The target is an Hpt domain-containing protein from Noviherbaspirillum: MTPPPVYRCCQPGLLFDAVDRDAVIFLDLAQVFHQETIARFDDIVRASAAGAFADMGYEAHSLKGTVGAVGATGLVQLLRDIETAGLEQRRPCTAEQLAQLQQQLQAARDDMAAFVATLQQPD

The starting design is a nanobody, numbered sequentially along its chain: QVQLVESGGGLVQAGGSLRLSCAASGFTDDVYLMAWYRQAPGKEREWVAAILPGFDTIKYADSVKGRFTISRDNAKNTVYLQMNSLKPEDTAVYYCYVYTDSNYWGQGTQVTVSA

Computed backbone of the complex, before any changes:
């Protein structure tokens, strides 16, 4: 009675395998993932708007590490581009980049939540 | 491209120590997961320890907690597994695993712990 989830943006099973398929550990990491993808997105937006391009790049670098651990390859590339814009080019994010980042981060959070639901389903 | 070379395996008496190294070459800038796995004869490959840089955390299997330590040296692009208080049940081929944008496995190094 369990329809298989369809993951659109990331591979939650990659992180699950990395912690020995321990559901308790994974649930803790999924909560961190949720919080960090919201908080660091907000920090990127603020740094971009303030012209704080080094901070923007450092935040993008950190977020890239978080989403990379769940195999979100499209997000990794987008954040790599934002990191380069901040650290090397001293340029803000474009409105299109921020919209894509927000949309893809939400999709990754949805993927993680769907995976968490499979771990909490009763028999 | 990316290559992982394990070293440090060998034969050791119970209670002894070994340090495994996993030298990585051809690495991209971003390493998202680093882990050690092991496989004993006739058993499935099992996870031992992992470093999760994007979550600022390190995790261990219960069977090795307190005895093994995973670490990395970013300057040398090397992952280590310090194994102390070794037991015969730790006998296995140990594999280094790294995830960047692809899965990379080392060829393995044999650890044999005699009574």
């Amino acid at each position: 009675m369990t329809p298989p989830p369809v993951y659109r943006c990331c591979q939650p099973g990659l992180l699950f395998d990395a912690v020995d398929r321990d559901a308790v550990i994974f649930l803790d990491l999924a909560q961190v993932f949720h919080q960090e993808t919201i908080a660091r997105f907000d920090d990127i937006v603020r740094a971009s708007a303030a012209g704080a391009f080094a901070d923007m790049g450092y935040e993008a670098h950190s977020l890239k590490g978080t989403v990379g651990a769940v195999g979100a390859t499209g997000l990794v590339q987008l954040l790599r581009d934002i990191e380069t814009a901040g650290l090397e080019q001293r340029r803000p994010c474009t409105a299109e980049q921020l919209a894509q980042l927000q949309q893809q981060l939400q999709a990754a959070r949805d993927d993680m939540a769907a995976f968490v639901a499979t771990l909490q389903q009763p028999d | 491209q990316v290559q992982l070379v394990e070293s440090g395996g060998g034969l050791v008496q119970a209670g002894g120590s070994l340090r495994l190294s996993c030298a990585a070459s051809g690495f991209t800038d971003d390493v998202y997961l680093m882990a050690w796995y092991r496989q004993a004869p006739g058993k499935e490959r099992e996870w031992v320890a992992a470093i999760l840089p994007g979550f600022d955390t390190i995790k261990y299997a219960d069977s090795v907690k307190g005895r093994f330590t995973i670490s990395r040296d970013n300057a040398k692009n090397t992952v280590y597994l310090q194994m102390n208080s070794l037991k015969p049940e730790d006998t296995a081929v140990y594999y280094c695993y790294v995830y960047t944008d692809s899965n990379y496995w080392g060829q393995g190094t044999q650890v044999t712990v005699s009574a």

Every structure and outcome here comes from computation, and none has been measured.

We begin with a candidate carrying two binder substitutions, Asp30Glu in CDR1 and Asn103Met in CDR3, and the pair is predicted to be harmless. Asp30 forms a salt bridge with the target's Lys64. Glutamate keeps the charge but is one carbon longer, and it only grazes Lys64 and Gly65. Asn103 has no lasting contact, and methionine merely brushes the target's Leu14. A new salt bridge from binder Lys59 to target Asp28 may offset the lost one. The starting design remains our reference, the best so far.

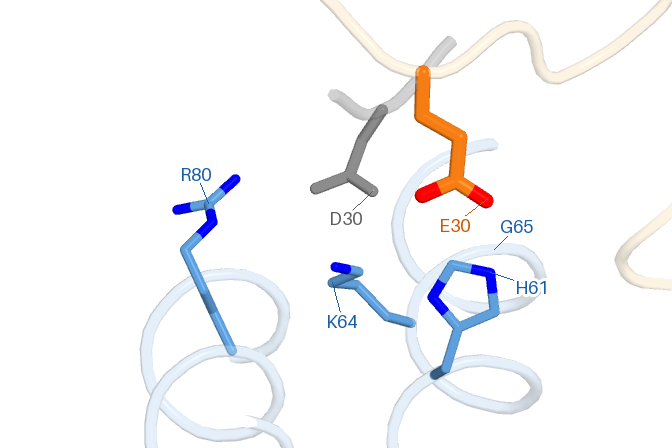
Asp30Glu near target Lys64 and Gly65, with the old side chain in gray, the new one in orange and target residues in blue. Throughout, dashed lines are the polar contacts of just the one model drawn; the text counts only contacts that most of the models share.

The next candidate combines Asp29Phe and Leu33Ile, both in CDR1, and is predicted to bind far more weakly. In the reference, Asp29 makes no stable contact, while Leu33 rests against the target's Ala18. The variant cannot be placed reliably on the target, so we cannot tell whether the new aromatic ring, the altered branching or both are responsible.

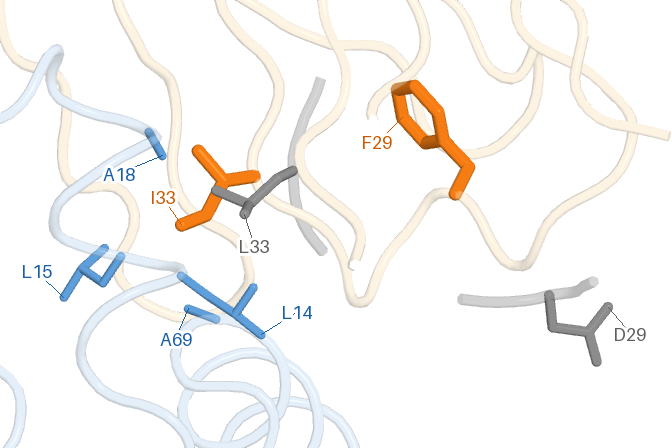
Leu33Ile and Asp29Phe, shown with target Leu14, Leu15, Ala18 and Ala69.

Leu33Asp, on its own, gives a poorer predicted binder. The side chain moves from the target's Ala18 to Ala69, and its binder neighbor Tyr32 loses its packing against target Lys64, Gly65 and Gly68. A carboxylate probably sits badly among these alanines, which offer nothing to balance its charge.

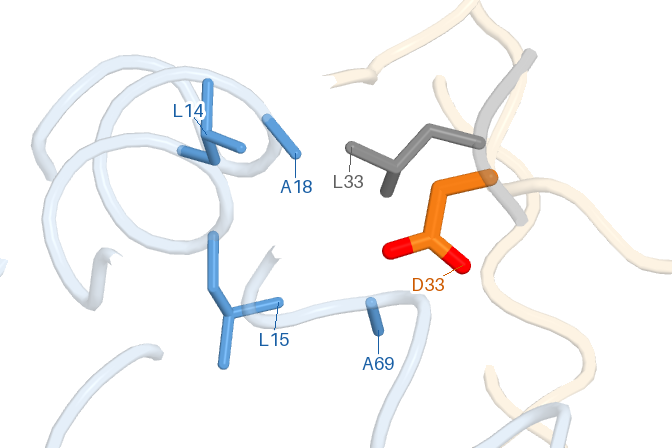
Leu33Asp beside target Leu14, Leu15, Ala18 and Ala69.

Now take Tyr32Val, also in CDR1, which is predicted to be very harmful. The tyrosine lies across the target's Lys64, Gly65, Gly68 and Val76. Glycines leave a helix backbone exposed, making a natural seat for a flat ring. Valine is probably too short to cover it, although this candidate has no trustworthy pose to inspect.

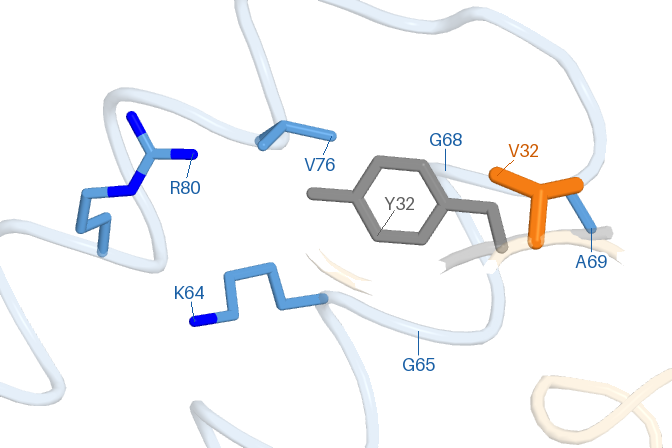
Tyr32Val with target Lys64, Gly65, Gly68 and Val76.

With Tyr32Gln, the nanobody is predicted to bind much worse than the reference. Glutamine reaches farther than valine, yet no convincing complex emerges. A flexible, polar amide seems a poor replacement for a ring lying on the target's glycines.

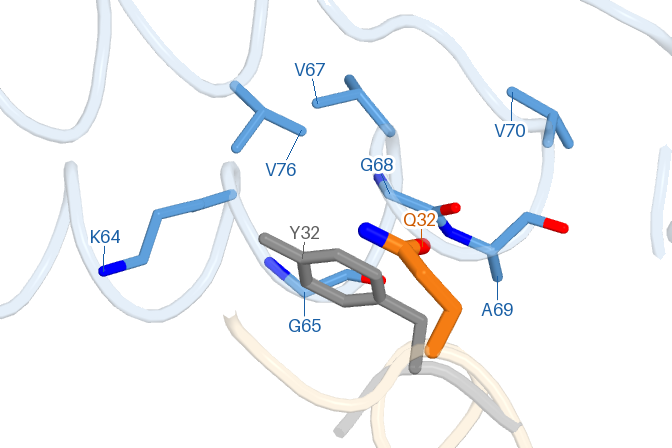
Tyr32Gln, overlaid on the reference pose, near target Lys64, Gly65, Gly68 and Val76.

Tyr32Met makes a far poorer predicted binder. Methionine offers both length and a nonpolar surface, but the binding pose is again uncertain. That suggests hydrophobicity alone is insufficient here, and that the tyrosine's shape matters.

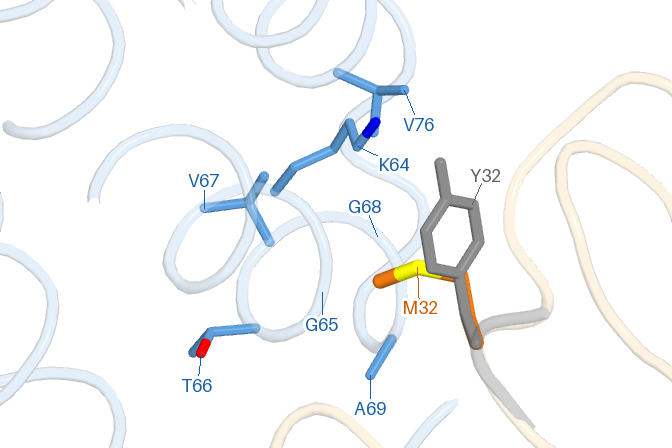
Tyr32Met, overlaid on the reference pose, near target Gly65, Gly68, Ala69 and Val76.

Trimming the same side chain with Tyr32Ala is predicted to weaken binding greatly. A methyl group can hardly span the target surface from Lys64 to Val76, and the complex has no dependable arrangement. Since alanine is unlikely to clash, the missing tyrosine is the simplest explanation.

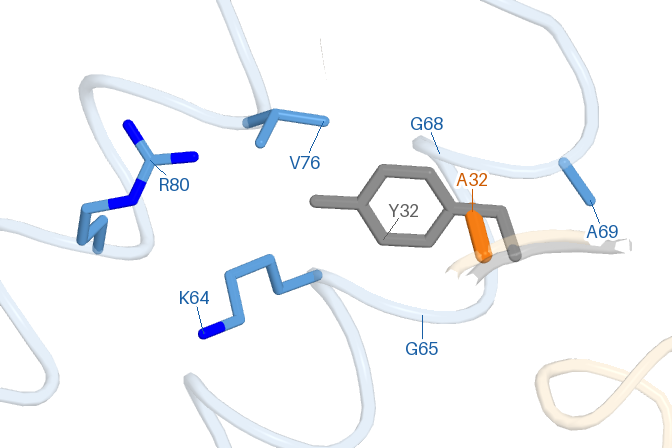
Tyr32Ala facing target Lys64, Gly65, Gly68 and Val76.

We move to CDR2 with Asp56Arg, and this candidate is predicted to bind more tightly. The local contacts do not explain why: aspartate has no regular partner, and arginine ends up near the target's Arg40, a like charge. Elsewhere, binder Tyr37 replaces Trp47 in hydrogen bonding to the backbone of target Ala18. Binder Trp47 and Leu52 gain packing against target Ile25 and Leu29, respectively, while Tyr32 gives up target Lys64 and Val76. The benefit may lie in this wider adjustment. We carry Arg56 forward in the new reference.

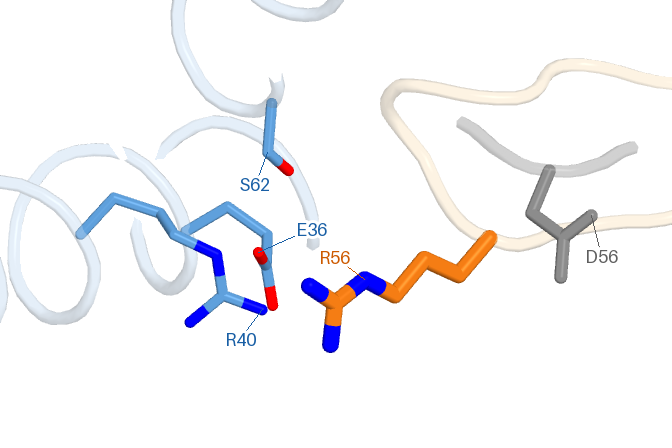
Asp56Arg with target Glu36, Arg40 and Ser62.

On that background, Tyr32Lys is predicted to be strongly harmful. The tyrosine here covers the target's Gly65, Gly68 and Ala69. Lysine keeps the latter two and hydrogen bonds to the Gly68 backbone, but it leaves Gly65, and binder Tyr99 loses its hydrogen bond and packing with Ala69. The new polar contact apparently cannot make up for the ring.

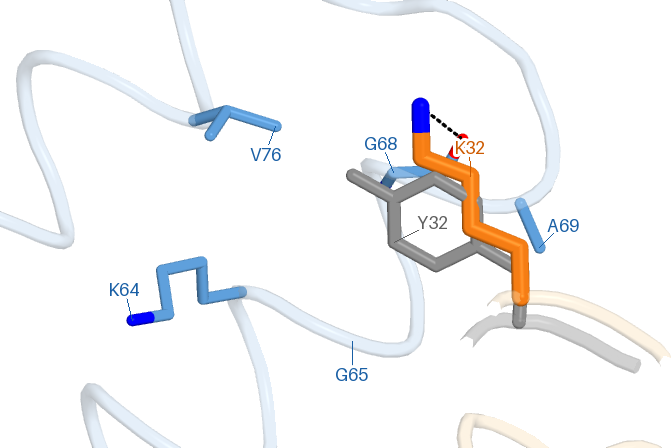
Tyr32Lys alongside target Gly65, Gly68 and Ala69.

Pairing Tyr32Ser with Lys59Arg in CDR2 yields a much poorer predicted binder. Serine holds none of the tyrosine's contacts, whereas arginine preserves the lysine's salt bridge to target Asp28 and adds packing against target Val32. The whole nanobody shifts, and its Asp30 loses the salt bridge to target Lys64. The earlier candidates make the missing tyrosine our main suspect, but the two substitutions are not separated.

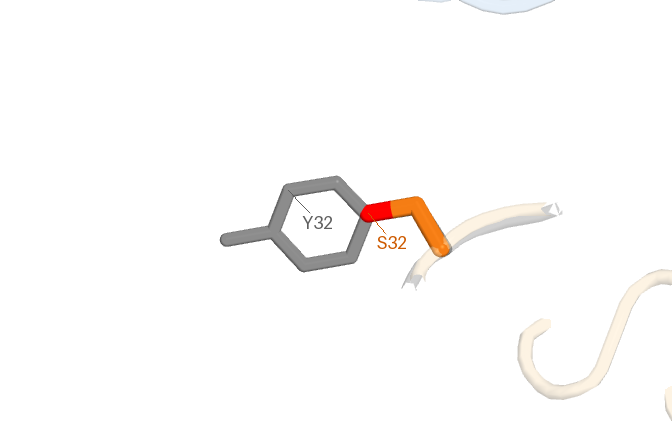
Tyr32Ser, with the old binder overlaid on the new pose and no target residue near enough to draw.

Arg56Gln is predicted to bind worse. Glutamine removes the like-charge pairing with the target's Arg40 and only skims that residue, which we might have expected to help. The contacts leave this unexplained, but arginine now ranks above both an acidic and a neutral side chain, and it stays.

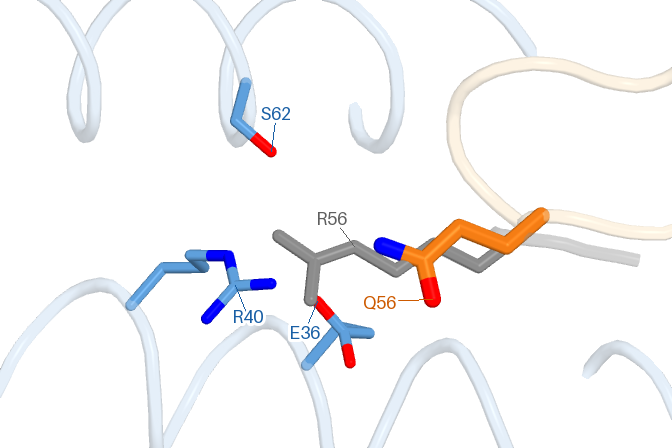
Arg56Gln with target Glu36, Arg40 and Ser62.

The conservative CDR2 substitution Leu52Ile is predicted to be helpful. With its branch closer to the backbone, the side chain trades the target's Leu29 for Leu15. In CDR1, Leu33 gains target Leu14 and Ala69, and Tyr32 recovers target Val76. There are losses too, including the binder's Tyr37 hydrogen bond and its Lys59 salt bridge to target Asp28. A better nonpolar fit plausibly outweighs them, and this candidate becomes the reference.

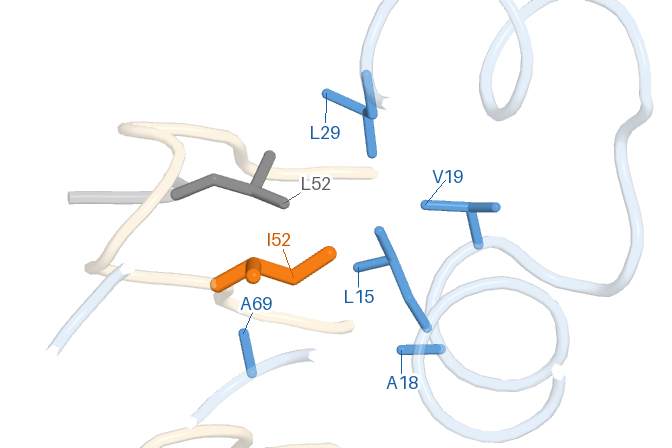
Leu52Ile among target Leu15, Ala18, Val19, Leu29 and Ala69.

Next come Lys59Glu and, in CDR3, Tyr99Ser, which together are predicted to bind far more weakly. Position 59 still touches the target's Ile25 despite the reversed charge. Tyr99 lies against target Leu14 and Gly71, and serine holds neither; binder Leu33 also lets go of Leu14 and Ala69. Losing the ring may loosen this whole patch, though a glutamate near the target's aspartates could contribute as well.

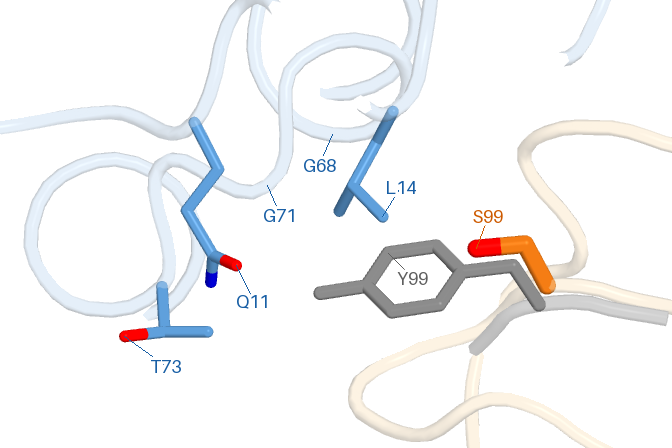
Tyr99Ser near target Gln11, Leu14, Gly71 and Thr73.

Gly54Asn, in CDR2, is predicted to be harmful. The glycine backbone hydrogen bonds to the target's Thr66. Asparagine instead bonds to the backbone of target Ser62 and leans on Gly65. Glycine permits close approaches and backbone angles that other residues find costly, which may be what this loop needs.

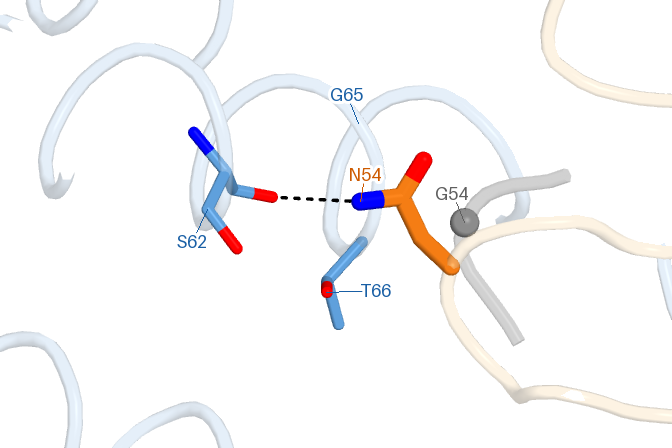
Gly54Asn beside target Ser62, Gly65 and Thr66.

A longer side chain at that position, Gly54Lys, gives a poorer predicted binder than the reference. Lysine hydrogen bonds to the target's Ser62 and lies along Ser62, Gly65 and Thr66. However, the original backbone bond disappears, and binder Phe55 loses contact with target Leu15 and Thr66. Both replacements for glycine add contacts, and both seem to sacrifice a more valuable backbone fit.

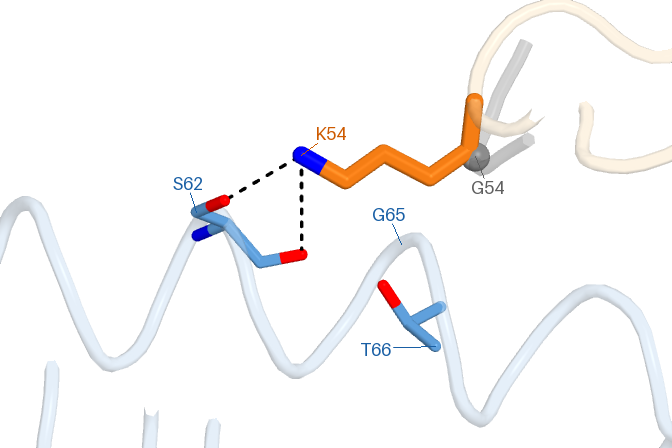
Gly54Lys beside target Ser62, Gly65 and Thr66.

The candidate with Thr57Leu in CDR2 and Thr100Ser in CDR3 is predicted to bind better. Thr57 scarcely reaches the target's Leu29, whereas leucine settles against it, one nonpolar side chain on another. Position 100 has no persistent contact before or after. Binder Lys59 also gains packing with target Val19 and Asp22, and a salt bridge to the latter. The contacts point toward Leu57, but neither substitution is tested alone. Both enter the reference.

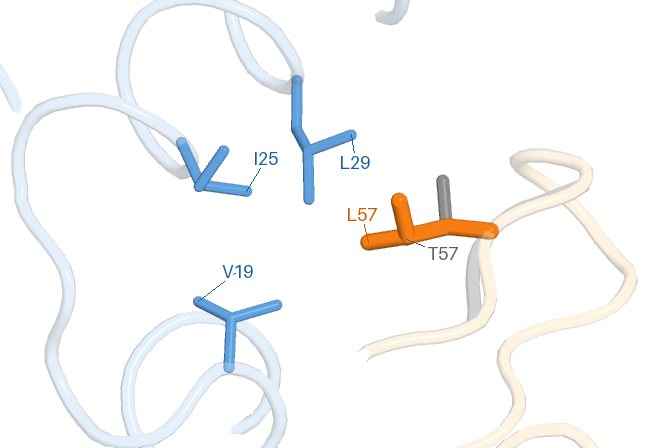
Thr57Leu with target Val19, Ile25 and Leu29.

Ile52Val together with Tyr99Phe is predicted to bind more weakly. The partners are unchanged: valine still meets the target's Leu15, and phenylalanine still meets Leu14 and Gly71. The lost carbon at one position or the lost hydroxyl at the other may matter, but the contacts cannot tell us which.

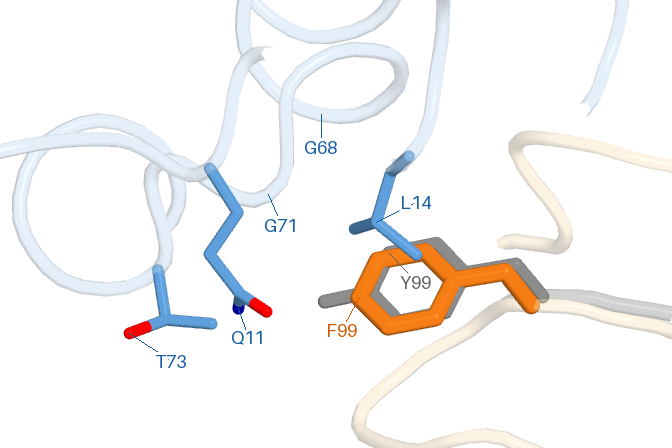
Tyr99Phe near target Gln11, Leu14, Gly71 and Thr73.

Back in CDR1, Asp29Asn is predicted to be harmless, with binding about the same. In the current reference, Asp29 forms a salt bridge with the target's Arg80. Asparagine turns this into a hydrogen bond, and binder Tyr32 picks up target Lys64. A neutral polar partner therefore seems adequate for Arg80, but with no clear gain, the reference keeps Asp29.

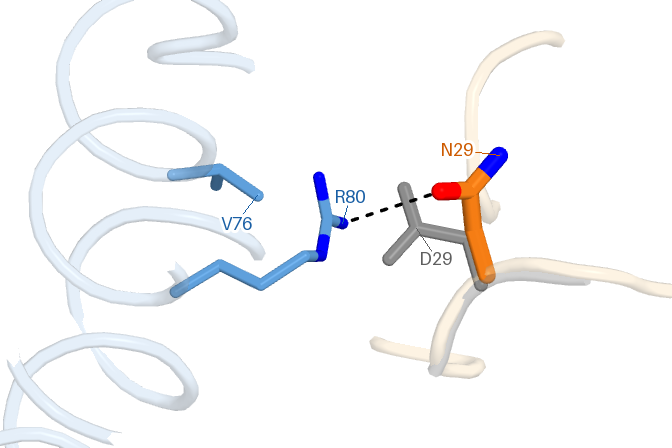
Asp29Asn with target Val76 and Arg80.

The best design overall thus carries Leu52Ile, Asp56Arg, Thr57Leu and Thr100Ser. It is a far better predicted binder than the starting nanobody, and its interface is modelled with confidence.

Here is its sequence: QVQLVESGGGLVQAGGSLRLSCAASGFTDDVYLMAWYRQAPGKEREWVAAIIPGFRLIKYADSVKGRFTISRDNAKNTVYLQMNSLKPEDTAVYYCYVYSDSNYWGQGTQVTVSA

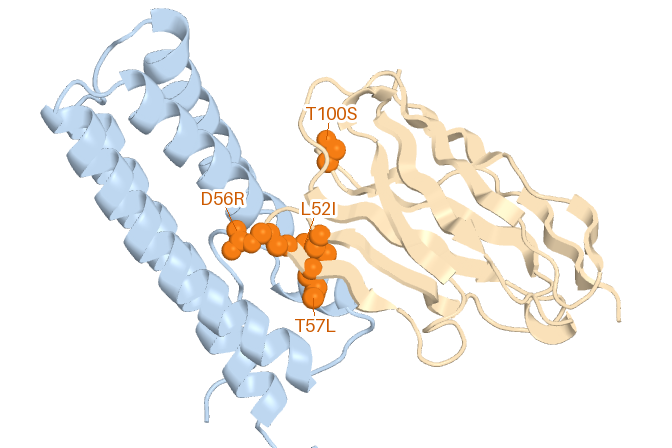
The whole final complex, with the target in pale blue, the binder in pale orange and the side chains that differ from the start as orange spheres.

So what does this target want from a binder? Most clearly, the predictions favor tyrosine at binder position 32, lying over target Gly65 and Gly68 and reaching Val76. They also favor nonpolar side chains on the target's hydrophobic surface: Leu33 against Leu14, Ala18 and Ala69, Ile52 against Leu15, and probably Leu57 against Leu29. Binder Tyr99, on target Leu14 and Gly71, looks worth keeping, though it is changed only in pairs. Binder Phe55 spreads across the target patch around Leu15, Leu29 and Phe33, and framework Trp47 bonds to the target's Ala18 backbone, but neither is tested by substitution.

Around that core, the predictions favor glycine at binder position 54 and, for unclear reasons, arginine at 56. Binder Asp29, Asp30 and Lys59 pair with target Arg80, Lys64 and Asp22, respectively, and the two aspartates appear to tolerate conservative changes. What the predictions advise against is replacing the ring at 32, putting an acid at 33, or adding a side chain at 54, even one that makes new contacts.